# Binding an acylphosphatase loop with a nanobody

How does a binder hold a loop that offers backbone polar groups between a greasy phenylalanine and a glutamine, with a charged arginine close by? That is the problem posed by this site on an acylphosphatase from Chitinophagaceae. All structures and binding outcomes here are computed predictions, not assay measurements.

Target: MTTTHLLISGKVQGVFYRISAKKMADQLGVKGWIRNTPDGNVEALLQGDQDIINRFIAWCKKGPDGAQVSSVQVATKDNTALLTAASFEIVS

Starting nanobody: QVQLVESGGGLVQAGGSLRLSCAASESTLSDYTVGWFRQAPGPEREFVATIDFSSGSTYYRNSVKGRFTISRDNAKNTVYLQMNNMKPEDTAVYYCAADGEYSPSSRSDNDYWGQGTQVTVSS

Numbering is sequential along each chain, not by an antibody scheme. Substitutions are always in the binder, and each variant is compared with the incumbent, the best design so far.

1. Binder T33, in CDR1, packs on target G14 and hydrogen-bonds to its backbone. Binder D99, in CDR3, packs on target G14 and F16, bonds to the V15 and F16 backbone and forms a salt bridge with R18. Would T33E+D99M strengthen the grip? No, it is predicted to weaken it. No reliable pose emerges. Methionine cannot replace aspartate's polar bonds, but either substitution could be responsible.

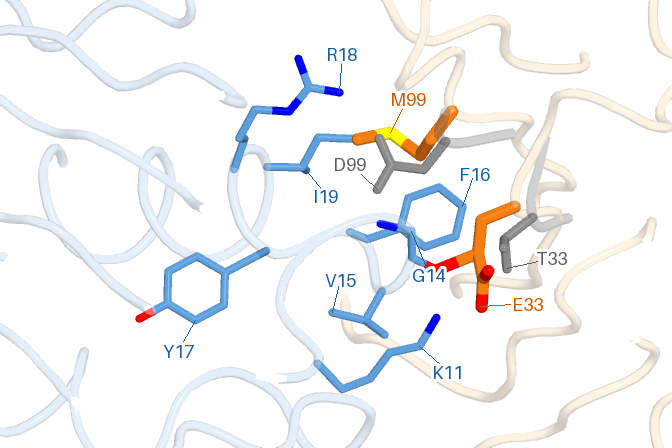
T33E+D99M near target G14, V15, F16 and R18, with old side chains gray, new ones orange and target residues blue. Here and below, any dashes link polar atoms that lie close in one sampled model; the text counts only contacts that most of the models share.

2. Binder T33 lies against target G14, while N110, in CDR3, only grazes target R18. Does binding get worse or better with T33G+N110D? Better, the prediction says, and this becomes the incumbent. G33 bonds backbone to backbone with G14, and D110 makes no lasting contact. Binder D52 gains a salt bridge to target K11, while binder F47 leaves target D65. Glycine may let the backbones approach, though its effect is not isolated.

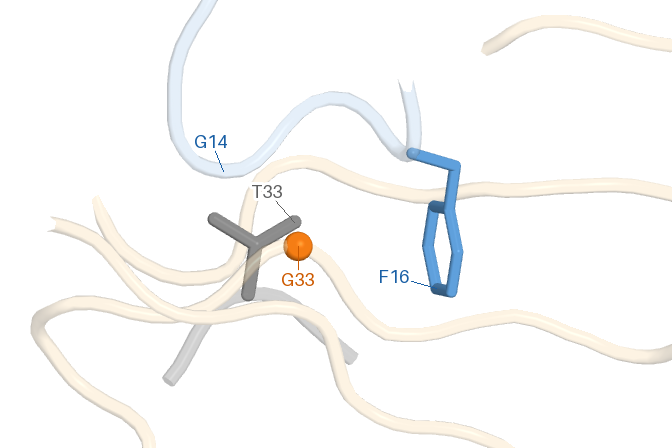
T33G beside target G14 and F16.

3. Binder Y59, in CDR2, rests on target D65 and G66, and D99 bonds to the target's G14–F16 backbone and R18. Is Y59N+D99V a neutral change? No, it is predicted to be highly detrimental. The model cannot settle on a complex. Losing both an aromatic surface and a carboxylate plausibly undermines two patches at once.

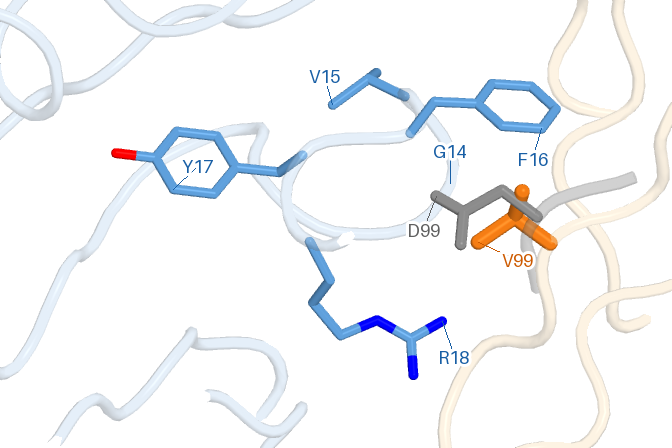
D99V beside target G14, V15, F16 and R18.

4. Binder G33 bonds to target G14, and E101, in CDR3, lies on target Q13. Would G33P+E101R tighten the hold? No, the predicted hold is much weaker. The placement becomes uncertain. Proline lacks a backbone NH and restricts the chain, making it a suspect, though this pair cannot show that.

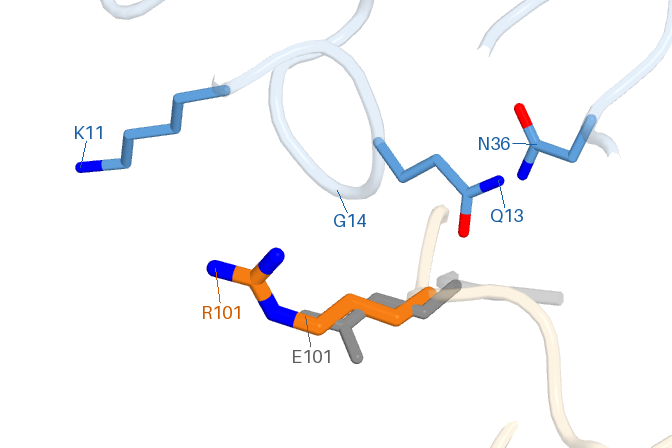
E101R near target Q13, G14 and N36.

5. Binder D52, in CDR2, pairs with target K11, and D99 with target R18. Is binding worse or better with D52Y+D99K? Far worse, by prediction. No dependable pose results. Both salt bridges lose their acid, and lysine probably brings a positive charge near R18.

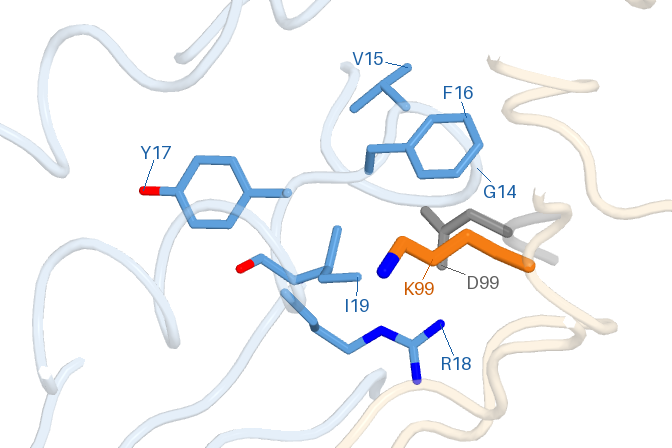
D99K overlaid on the earlier pose, near target G14, F16 and R18.

6. In CDR3, A98 brushes target F16, while Y102 packs on target N36, T37 and P38 and bonds through its backbone to Q13. Is A98V+Y102L neutral? No, computed binding drops sharply. The binder finds no convincing position. Leucine may cover that patch poorly, or valine may crowd the loop.

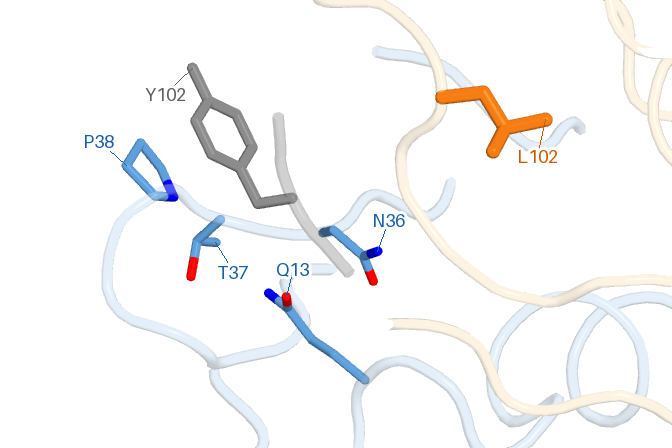
Y102L overlaid on the earlier pose, near target Q13, N36, T37 and P38.

7. Binder A98 skims target F16, beside D99 with its hydrogen bonds and salt bridge. Would A98G+D99P strengthen binding? No, predicted binding stays roughly where it was, and the incumbent remains. P99 packs on G14 and F16 without those bonds, and the binder's G33–G14 bond also goes. Binder D109 now pairs with target R18 and binder F37 meets target I19, which may compensate. Aspartate is evidently replaceable in this combination.

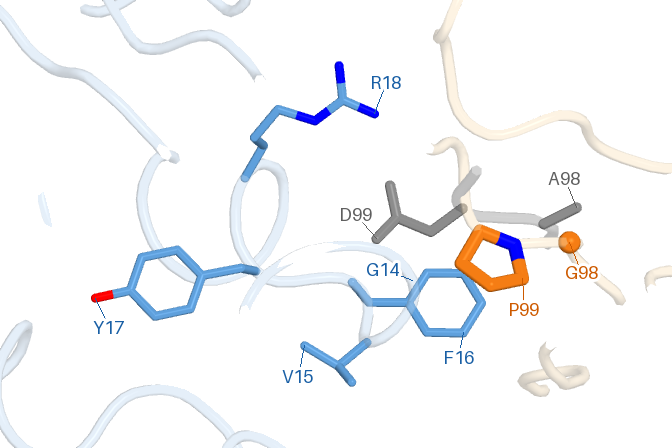
A98G+D99P near target G14, F16 and R18.

8. Binder G33 meets target G14, and Y102 covers target N36–P38 while bonding to Q13. Does binding get worse or better with G33E+Y102P? Much worse, the model suggests. It yields no trustworthy pose. Glutamate may crowd G14, while proline removes both the aromatic ring and a backbone NH.

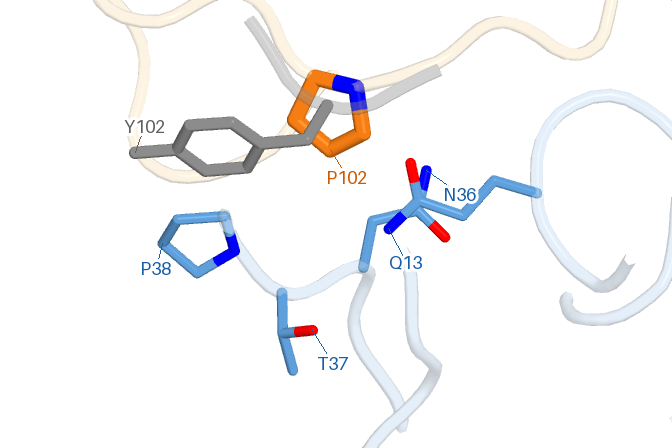
Y102P overlaid on the earlier pose, near target Q13, N36, T37 and P38.

9. Binder G35, in CDR1, scarcely reaches target F16, and S108, in CDR3, has no stable contact. Is G35L+S108T neutral? No, it brings a large predicted gain and becomes the incumbent. L35 packs on target V15 and F16, and T108 on I90, V91 and S92. The pose shifts: binder F47 gains target D65 and G66, and Y59 gains Q68, while binder F37 and T50 leave F16 and G33 loses its bond. Leucine plausibly fills a hydrophobic gap, but the substitutions are not tested separately.

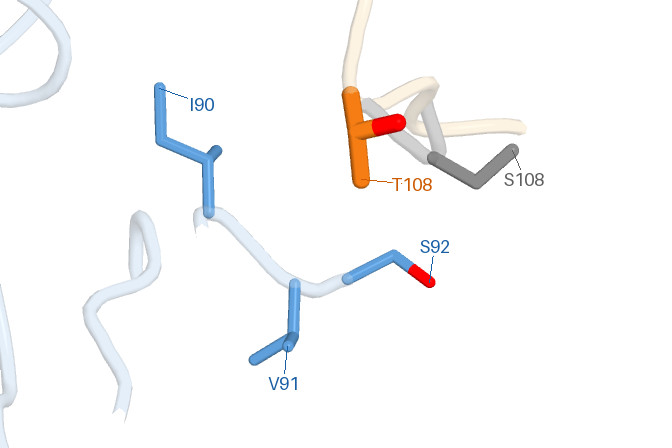
S108T beside target I90, V91 and S92.

10. Binder T108 lies on target I90–S92, and D110 now forms a salt bridge with target R18. Would T108I+D110W improve the grip? No, it is expected to weaken it greatly. No clear pose survives. Two polar side chains become larger and greasier, which may suit the surroundings of R18 poorly.

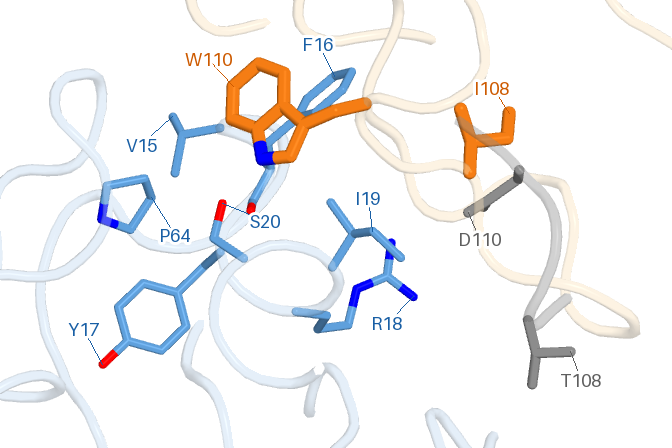
T108I+D110W overlaid on the earlier pose, near target F16, R18 and I19.

11. Binder E101 packs on target Q13. Is binding worse or better with E101K? Better, as modelled, making this the incumbent. K101 still lies on Q13. Binder G100 gains a backbone bond to target G14, and T108 one to R18, while T108 leaves I90 and V91 and D110 loses its salt bridge. Lysine has no new charged partner, so the benefit may come from CDR3 settling differently.

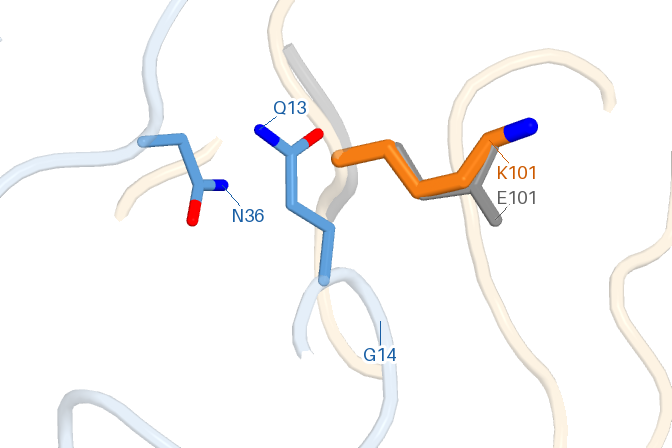
E101K near target Q13, G14 and N36.

12. In CDR3, the G100 backbone bonds to target G14, R18 and N36, and D111 packs on target F16. Is G100N+D111L neutral? No, it carries a heavy predicted cost. L111 still meets F16, but N100 keeps only the R18 bond. Binder Y102 loses target Q13, N36 and T37, though binder K101 and S103 gain contacts. A side chain at 100 probably distorts the loop, although L111 may contribute.

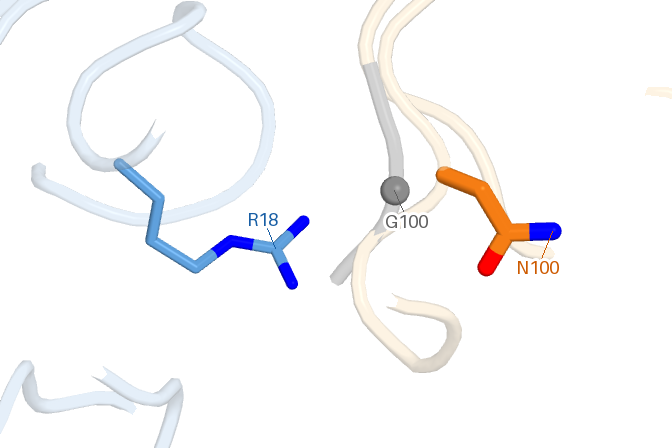
G100N beside target R18.

13. Binder T28, in CDR1, has no regular target contact, and K101 lies on target Q13. Would T28I+K101R strengthen binding? No, the prediction is about unchanged, so the incumbent stays. I28 also makes no steady contact, R101 keeps Q13, and binder F37 regains target F16. Either long, basic side chain seems acceptable, which points toward G33P as the trouble in variant 4.

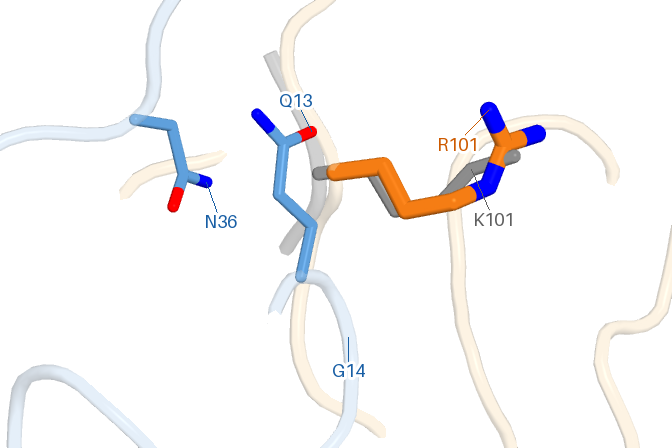
K101R near target Q13, G14 and N36.

14. Binder D99 bonds to the target's V15–F16 backbone and R18, while D109, in CDR3, grazes target R18 and I90. Does binding get worse or better with D99S+D109E? Worse, according to the model. S99 packs on G14–F16 but bonds only to F16. E109 takes up a salt bridge and backbone bond with R18, yet binder G100 loses its G14 bond and T108 its R18 bond. The relocated salt bridge apparently does not repay these losses.

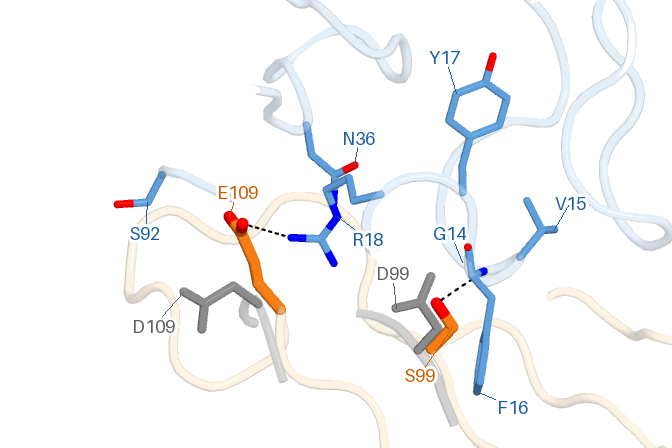
D99S+D109E near target G14, V15, F16 and R18.

15. Binder A97, at the base of CDR3, packs on target F16. Is A97Y neutral? No, this substitution alone is predicted to be very damaging. The complex has no well-defined pose, probably because a ring cannot fit where a methyl group already meets F16.

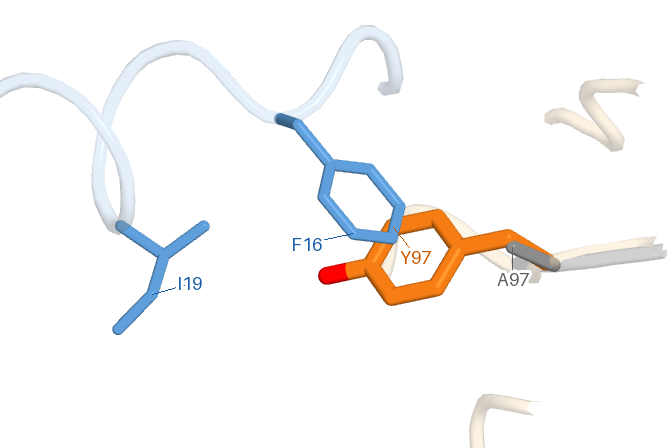
A97Y overlaid on the earlier pose, near target F16 and I19.

16. Binder A97 packs on target F16, and A98 touches it lightly. Would A97F+A98W firm up the grip? No, predicted binding falls steeply. Again no credible pose appears, consistent with crowding around F16.

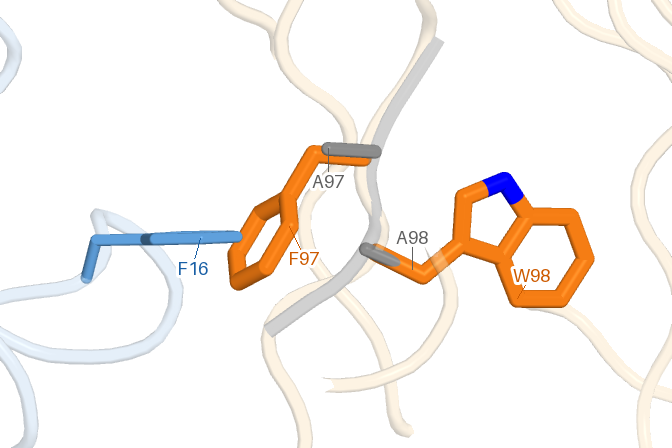
A97F+A98W overlaid on the earlier pose, beside target F16.

The best design is variant 11, carrying T33G+G35L+E101K+S108T+N110D. It has a confidently modelled interface and is predicted to bind far better than the start.

Final nanobody: QVQLVESGGGLVQAGGSLRLSCAASESTLSDYGVLWFRQAPGPEREFVATIDFSSGSTYYRNSVKGRFTISRDNAKNTVYLQMNNMKPEDTAVYYCAADGKYSPSSRTDDDYWGQGTQVTVSS

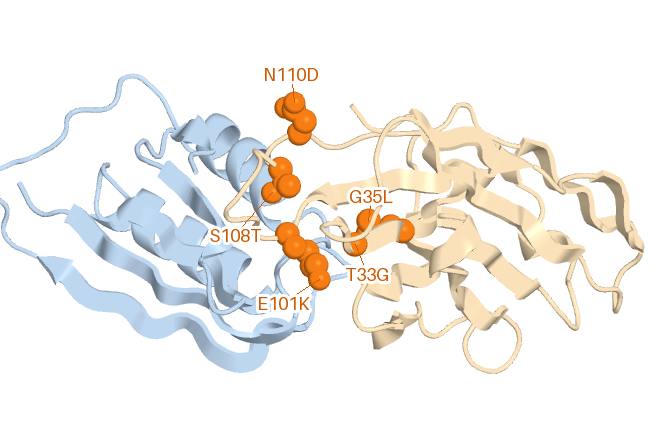
The final complex, with the target pale blue, the binder pale orange and side chains that differ from the start as orange spheres.

What does this target want? The predictions favor enclosing target F16 with binder L35, A97, D111 and W113, with leucine at 35 and a small side chain at 97. They favor aspartate at 99 for the target's loop backbone and R18, although proline is tolerated alongside G98. Glycine at 100 bonds to target G14, R18 and N36, a long basic residue at 101 lies on Q13, and tyrosine at 102 covers N36–P38. Around the edge, binder F47 and Y59 provide aromatic packing on target D65, G66 and Q68, S57 bonds to K11, and the T108 backbone bonds to R18.

The clearest thing to avoid is an aromatic ring at 97. On evidence from paired substitutions only, the predictions also disfavor glutamate or proline at 33, replacing G100 or Y102, a positive charge at 99, and greasy bulk at 108 and 110.